A phenylalanine on one of the target's strands lies at the heart of this site, surrounded by side chains from both halves of an antibody Fv. The target is an IPT/TIG domain-containing protein from an unclassified Okeania, possibly just one domain of it.

Target sequence: MMIKYQNKCILSVKKADNLMNVYLNADSGEANGTLFGYSTNGLGAAPPNATVDLVPALQGVGGSGKLSIIGANFSGGGSMEVEIVTDGTSHQVVNENLGVFTSKMWSVDIQKN

Starting Fv: VH: QVQLVQSGAEVKKPGASVKVSCKASGYDFTLYFIHWVRQAPGQGLEYMGWILPIVDHTNYAQKFQGRVTMTRDTSISTVYMEVRRLRSDDTAVYYCATDYEDLNVWGQGTLVTVSS VL: DIVMTQSPSSLSASVGDRVTITCRASQNIGGYLHWYQHEPGKAPKLLIYAASKLAGGVTSRFSGSGSGTDFTLTISTLQPEDFATYYCLQGLTKIQTFGGGTKVDIK

Backbone model:
């Protein structure tokens, strides 16, 4: 999946049951820190409904990169829902339920116009 | 063929530490949980905890919190489980198992004997 | 933690007998229950997953039933190779929990 942005690029994590980590990899392959991290200690998906402005991180890697979203379920539930909001457009990039004790990685290419 | 191969038996004294390895082959082990289970002599199976290698995320049963550490080396597809400050009641066979086939693939077990 | 109460703790049976083993969870675990067979000196073997689904390569003499808090493993016609210890495992929560086990001995 490729998402293009001009001025606004926001990660919207609506559901992350139980764990979600989000990393940004530069096209150059430079090391990255965690842009978003959430893990519940138990049952239920205590509410992420969290947003992260991606533009500062994207500027640090030259404006474009690959977003890696890792979700894992290790306790009931397993709902994962992530959108990326760009310049008045919302892109659904994750919307699924993971079985208990499963994990998945989603990749999103983000490019500056 | 999916396989987990564990390190060999160990004999330790109380107060020492033991580190058991579990090498995976036949699948992408980073995306699947590795669980650790033990059985002391004459006892039932006891769940210890798990690691998810791709994010290096761990959880330990409360009984083991503070004494057990699980780590991984993704370059050799291996998970490690370390028990510190060993006591005689830590004598057990230790198993690793993967979620790749819904906990249907287990290592062969590693006997750890803790004695004076 | 979810407590799994398994019964009986042991039983004696003859080849050909029908054997029933139960597990009760301290809270609703839906269908996230698994049954294992364990022989000393070997790794545990998965028999039933998701309460009622037969694991690959497992004989249809084994069956599982139940949902919520009460679960049953049944061996329809006990064979010599079935003398072992059986464990239930709840797989719903972050830290999974075994039942205490049921040892099936030859009568």
């Amino acid at each position: 999946m490729m998402i293009k942005y001009q001025n606004k690029c926001i990660l919207s994590v609506k559901k992350a049951d139980n764990l979600m980590n989000v990393y940004l990899n530069a096209d150059s392959g430079e090391a990255n820190g965690t842009l978003f991290g959430y893990s519940t200690n138990g049952l239920g998906a205590a509410p992420p409904n969290a947003t992260v402005d991606l533009v500062p991180a994207l500027q640090g890697v030259g404006g474009s990169g690959k977003l890696s979203i890792i979700g894992a379920n290790f306790s009931g539930g397993g709902s994962m829902e992530v959108e990326i909001v760009t310049d008045g457009t919302s892109h659904q990039v994750v919307n699924e339920n993971l079985g208990v004790f499963t994990s998945k990685m989603w990749s999103v290419d983000i490019q500056k116009n | 063929q999916v396989q987990l191969v564990q390190s060999g038996a160990e004999v330790k004294k109380p107060g020492a530490s033991v580190k058991v390895s579990c090498k995976a082959s036949g699948y992408d082990f980073t995306l699947y949980f590795i669980h650790w289970v033990r059985q002391a002599p004459g006892q039932g199976l006891e769940y210890m905890g798990w690691i998810l290698p791709i994010v290096d995320h761990t959880n330990y049963a409360q009984k083991f919190q503070g004494r057990v550490t699980m780590t991984r080396d993704t370059s050799i597809s291996t998970v490690y489980m370390e028990v510190r400050r060993l006591r005689s009641d830590d004598t057990a066979v230790y198993y690793c198992a993967t979620d790749y086939e819904d906990l249907n693939v287990w290592g062969q077990g590693t006997l750890v004997t803790v004695s004076s | 933690d979810i407590v799994m109460t398994q019964s009986p703790s042991s039983l004696s049976a003859s080849v050909g007998d029908r054997v029933t083993i139960t597990c009760r969870a301290s809270q609703n675990i839906g269908g996230y229950l698994h049954w294992y067979q364990h022989e000393p000196g070997k790794a545990p073997k998965l028999l039933i997953y998701a309460a009622s689904k037969l694991a690959g390569g497992v004989t249809s003499r084994f069956s599982g039933s139940g949902s919520g808090t009460d679960f049953t493993l049944t061996i329809s016609t006990l064979q010599p190779e079935d003398f072992a210890t059986y464990y239930c495992l709840q797989g719903l929560t972050k830290i999974q929990t075994f039942g205490g086990g049921t040892k099936v001995d030859i009568k």

That residue is Phe101. Antibody residues carry HC or LC for the heavy or light chain, unprefixed residues are the target's, and numbering is sequential along each chain. All structures and binding changes here are computed, not measured, and reflect how a structure prediction model rates each variant's interface. Each step mutates the template, the best design so far.

## Step 1: Two aromatic rings

HC Phe33 rests against the target's Phe74, Phe101 and Thr102, and LC Tyr32 against Val100. What do HC F33L and LC Y32F do?

The variant ranks far worse and cannot be placed reliably on the target. Losing a ring at HC 33 may matter more than losing a hydroxyl at LC 32, but the effects are not separated.

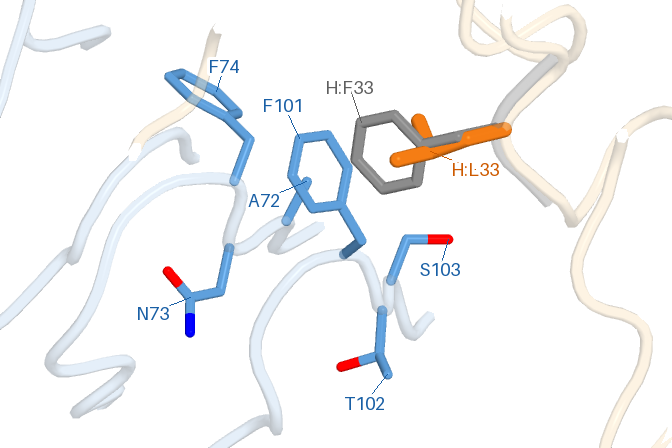
HC F33L is overlaid on the template's pose near Phe74 and Phe101, with the old side chain gray, the new one orange and target residues blue. In every panel, a dashed line is a polar contact in that particular model; the discussion ignores those that don't recur across predictions.

## Step 2: A pair of leucines

HC Trp50 lies against Phe74 and Phe101, while LC Thr93 only grazes those rings and Ser75. How do HC W50L and LC T93L fare?

They underperform badly in silico, leaving the binding mode uncertain. Leucine may be too small to span both phenylalanines as tryptophan does.

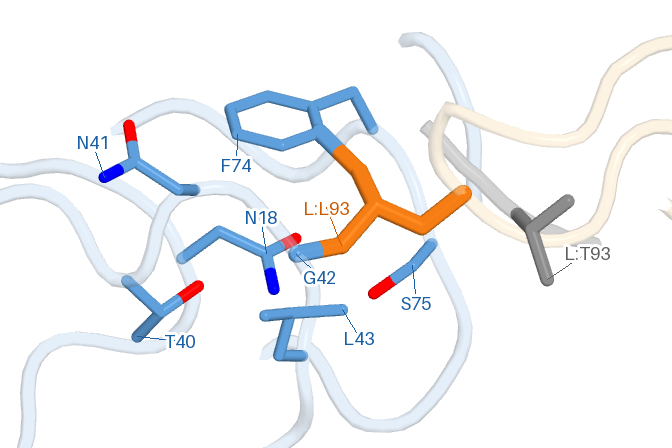
LC T93L appears near Asn41, Phe74 and Ser75.

## Step 3: Tyrosine in CDR-L3

LC Gln96 sits against Phe101. What happens with LC Q96Y?

This mutation alone ranks far worse. No dependable pose emerges, but a bulky, rigid ring plausibly crowds the space beside Phe101.

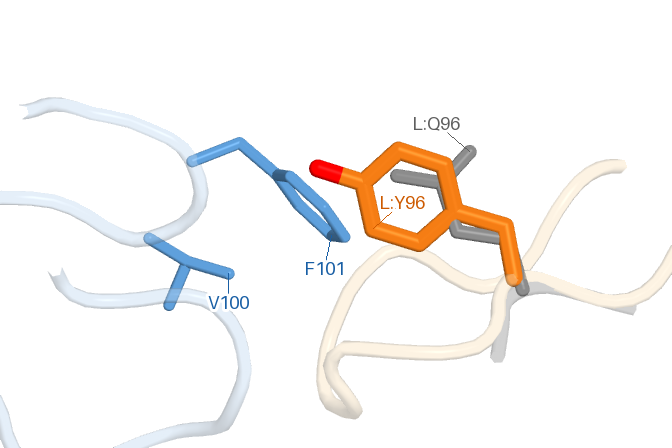
LC Q96Y is overlaid on the template's pose beside Val100 and Phe101.

## Step 4: Around Ser103

HC Leu31 hydrogen bonds to Ser103 through its backbone, and HC Leu52 touches the same serine. What comes of HC L31F with HC L52E?

The pair ranks far below the template, with no convincing placement. Partly burying a charged glutamate could be costly, as could accommodating the larger ring.

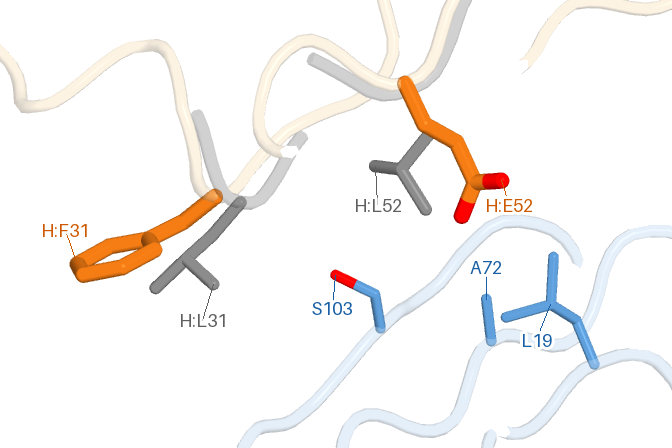
HC L31F and HC L52E are overlaid on the template's pose near Leu19, Ala72 and Ser103.

## Step 5: Within CDR-H1

What if HC L31F, at the backbone contact with Ser103, accompanies HC F33H, which replaces the ring touching Phe74, Phe101 and Thr102?

This variant ranks much worse, and its contacts cannot be trusted. Histidine may be too polar for the phenylalanine patch, although HC L31F could also be responsible.

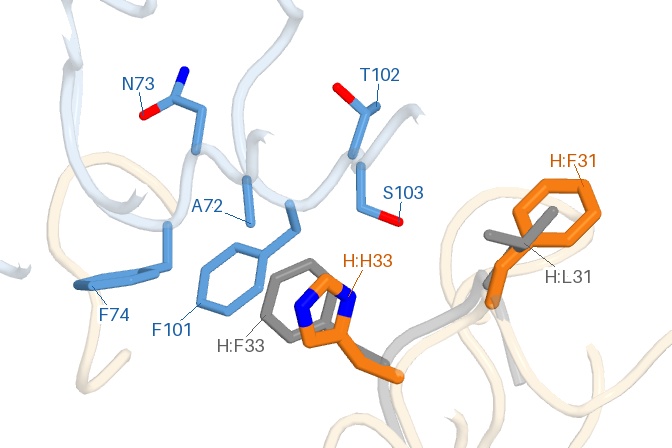
HC F33H and HC L31F are overlaid on the template's pose near Phe74, Phe101 and Ser103.

## Step 6: Methionine and tryptophan

HC Ile54 leans on Ile70, whereas LC Gln27 has no stable target contact. Where do HC I54M and LC Q27W land?

Far behind the template in silico, with the pose unresolved. Flexible methionine might fit Ile70 less snugly, but neither mutation is tested alone.

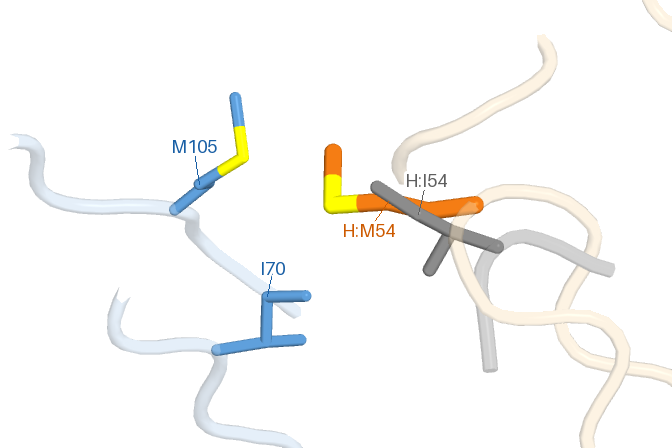
HC I54M is shown with Ile70 and Met105.

## Step 7: Two light-chain loops

LC Gly31 makes no lasting contact, and LC Gln96 meets Phe101. How does the design respond to LC G31N and LC Q96P?

It ranks better and becomes the template. LC Asn31 stays clear of the target, while LC Pro96 keeps the Phe101 contact. Compact, nonpolar proline may fit where tyrosine does not and steady the loop, though the gain belongs to the pair.

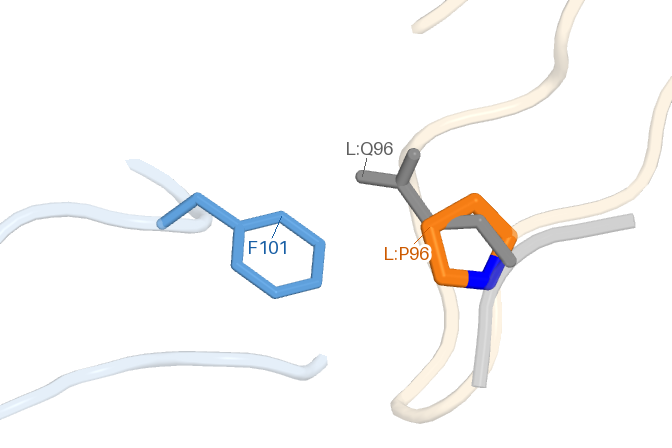
LC Q96P sits beside Phe101.

## Step 8: Reversing a charge

In this template, LC Lys94 touches Phe74, and their backbones share a hydrogen bond. What does LC K94E change?

It outperforms the template in silico and is carried forward. LC Glu94 retains both interactions and also reaches Gly42. A closer fit to that target loop may help; no salt bridge appears that would explain a charge preference.

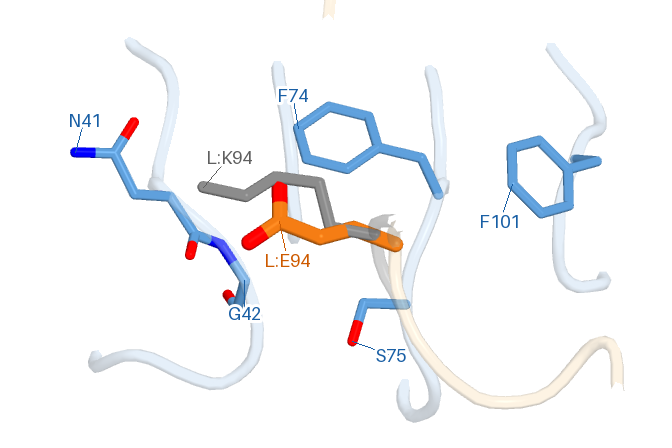
LC K94E is shown near Asn41, Gly42 and Phe74.

## Step 9: A pair of valines

HC His35 contacts Phe101, and LC Gly91 just brushes Val100 and Phe101. What follows from HC H35V and LC G91V?

The ranking is far worse. LC Val91 now presses on Phe101, but HC Val35 loses touch with the target. The missing histidine contact may outweigh the added one.

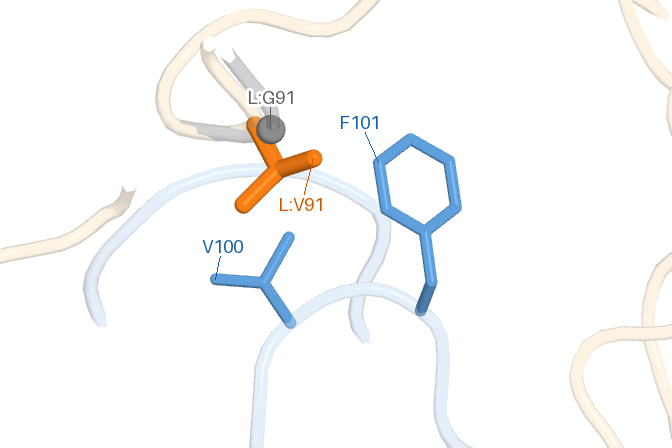
LC G91V appears with Val100 and Phe101.

## Step 10: Two heavy-chain loops

Neither HC Ile34 nor HC Asp56 steadily touches the target. How do HC I34T and HC D56G compare?

They rank about level with the template, which stays. The replacements form no stable contacts either, probably explaining the tie.

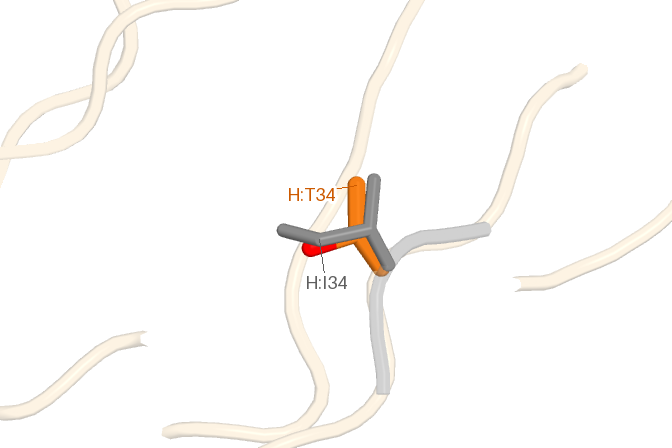
HC I34T has no target residue close enough to draw.

## Step 11: Longer side chains

LC Ala55 has no regular target partner, and LC Gly91 skims Val100 and Phe101. What is the effect of LC A55Q with LC G91L?

Together they rank better, and both join the template. LC Leu91 settles against Phe101, while LC Gln55 finds no partner. Extra hydrophobic packing, this time with HC His35 intact, is the likely reason, though leucine's share is not isolated.

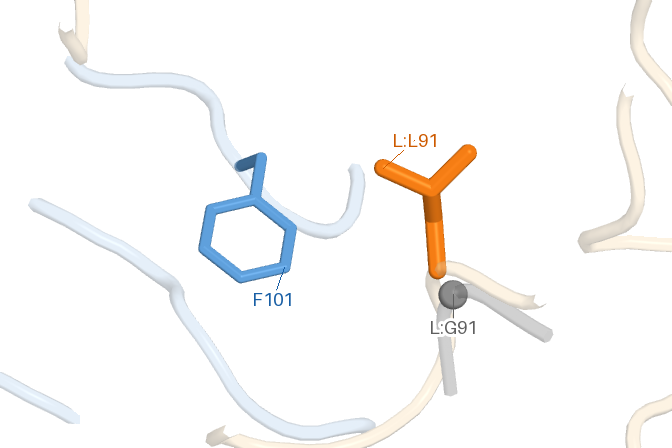
LC G91L is shown beside Phe101.

## Step 12: Histidine and leucine

HC Tyr32 lightly touches Ser103, and LC Pro96 rests on Phe101. How do HC Y32H and LC P96L rank?

Worse than the template. LC Leu96 still meets Phe101 and HC Asp99 now does too, but LC Leu91 loses that contact. The two leucines may compete for space, although HC Y32H could contribute.

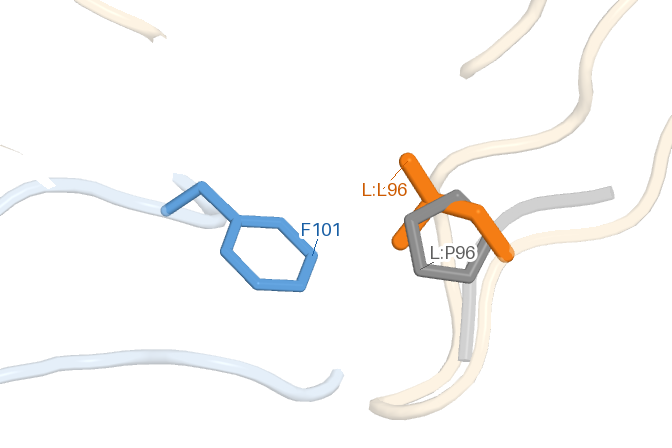
LC P96L appears next to Phe101.

## Step 13: Isoleucine in CDR-H1

HC Phe33 spans Phe74, Phe101 and Thr102. What does HC F33I do alone?

It underperforms heavily in silico. HC Ile33 reaches both rings but not Thr102, and HC His57 loses a hydrogen bond to Asn41. New contacts, HC Leu52 with Phe74 and HC Asp99 with Phe101, do not compensate. Taken with the leucine and histidine variants, this suggests a need for a broad, nonpolar ring.

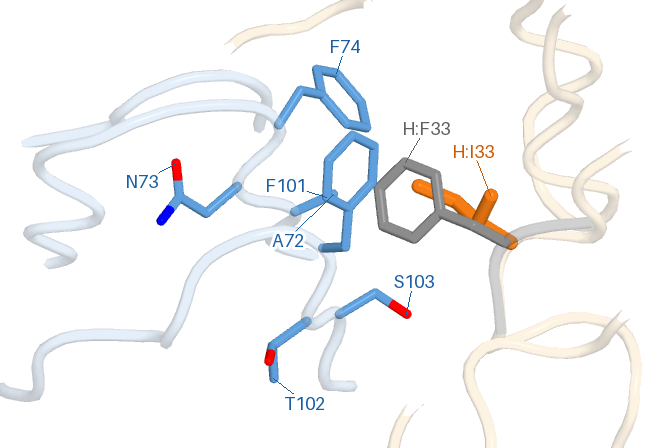
HC F33I is shown with Phe74, Phe101 and Thr102.

## Step 14: CDR-H1 and CDR-H3

HC Phe29 and HC Leu103 lack consistent target contacts. What about HC F29M with HC L103K?

The ranking hardly moves, and neither is kept. Neither new residue engages the target. LC Glu94 loses its backbone hydrogen bond to Phe74, at no evident cost.

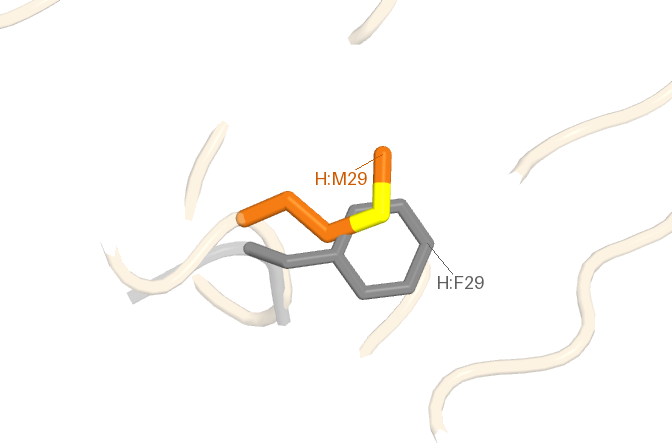
HC F29M is shown with no target residue in drawing range.

## Step 15: Lysine alone

How does HC L103K fare by itself, replacing a leucine with no steady target partner?

It roughly ties, so the template stands. HC Lys103 remains unengaged. Elsewhere, HC Phe33 gains Ala72 and LC Tyr32 gains Gly76, while the LC Glu94 backbone bond disappears. These shifts may offset each other or simply matter little.

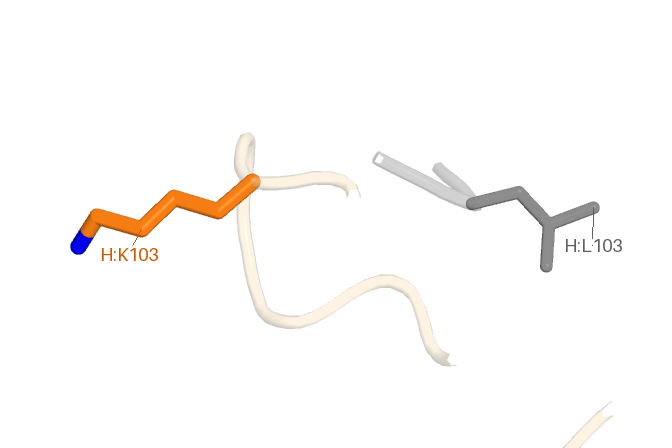
HC L103K is shown with the old binder overlaid on the new pose and no target residue near enough to draw.

## Step 16: Adjacent positions

HC Phe29 and HC Thr30 make no persistent target contacts. What do HC F29M and HC T30L bring?

The rank is essentially unchanged, and they are not adopted. Both residues stay off the interface, which may explain the tolerance, although HC His57 loses its bond to Asn41.

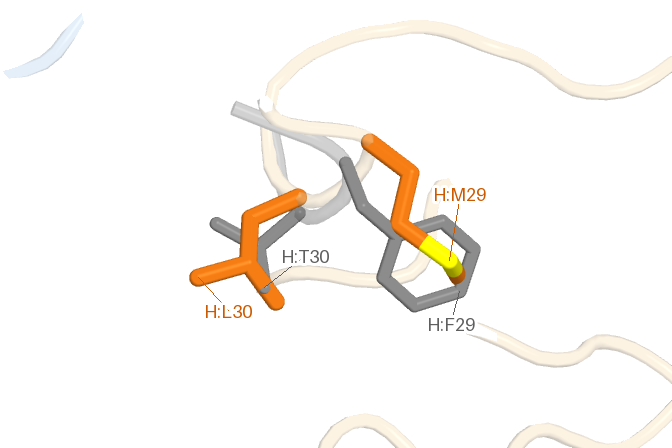
HC F29M and HC T30L appear without any target residue close enough to draw.

## What this target wants

The best design is the template from step 11, carrying LC G31N, A55Q, G91L, K94E and Q96P. It ranks far better than the start, with a confidently predicted interface.

Final Fv: VH: QVQLVQSGAEVKKPGASVKVSCKASGYDFTLYFIHWVRQAPGQGLEYMGWILPIVDHTNYAQKFQGRVTMTRDTSISTVYMEVRRLRSDDTAVYYCATDYEDLNVWGQGTLVTVSS VL: DIVMTQSPSSLSASVGDRVTITCRASQNIGNYLHWYQHEPGKAPKLLIYAASKLQGGVTSRFSGSGSGTDFTLTISTLQPEDFATYYCLQLLTEIPTFGGGTKVDIK

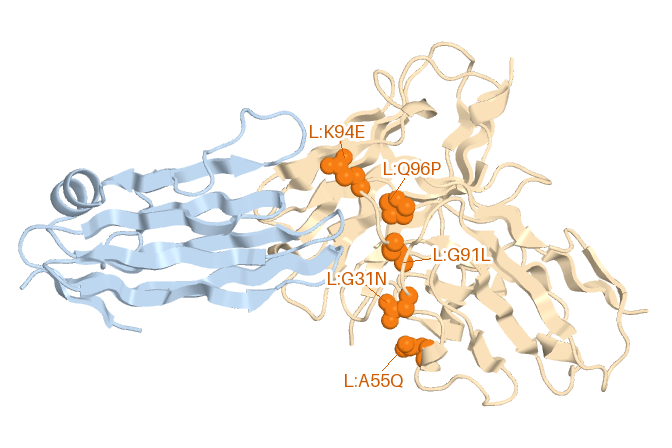
The final complex shows the target in pale blue and the binder in pale orange, with side chains changed from the start as orange spheres.

The predictions favor aromatic rings across the target's Phe74 and Phe101, supplied by HC Phe33 and HC Trp50. Around Phe101, they favor HC His35, hydrophobic LC Leu91 and compact LC Pro96. Glutamate is preferred to lysine at LC 94.

In the modelled periphery, nonpolar HC Ile54 and HC Val55 cover Ile70, HC Leu52 meets Ser103, and LC Tyr32 meets Val100. HC His57 hydrogen bonds to Ser39 and Asn41, while the backbones of HC Leu31, LC Leu92 and LC Glu94 bond to Ser103, Gly76 and Phe74, respectively.

The predictions argue most directly against isoleucine at HC 33 and tyrosine at LC 96. Paired mutations also caution against shrinking HC 35 or HC 50, or putting a charge at HC 52. Changes confined to heavy-chain positions without target contacts leave predicted binding about where it was.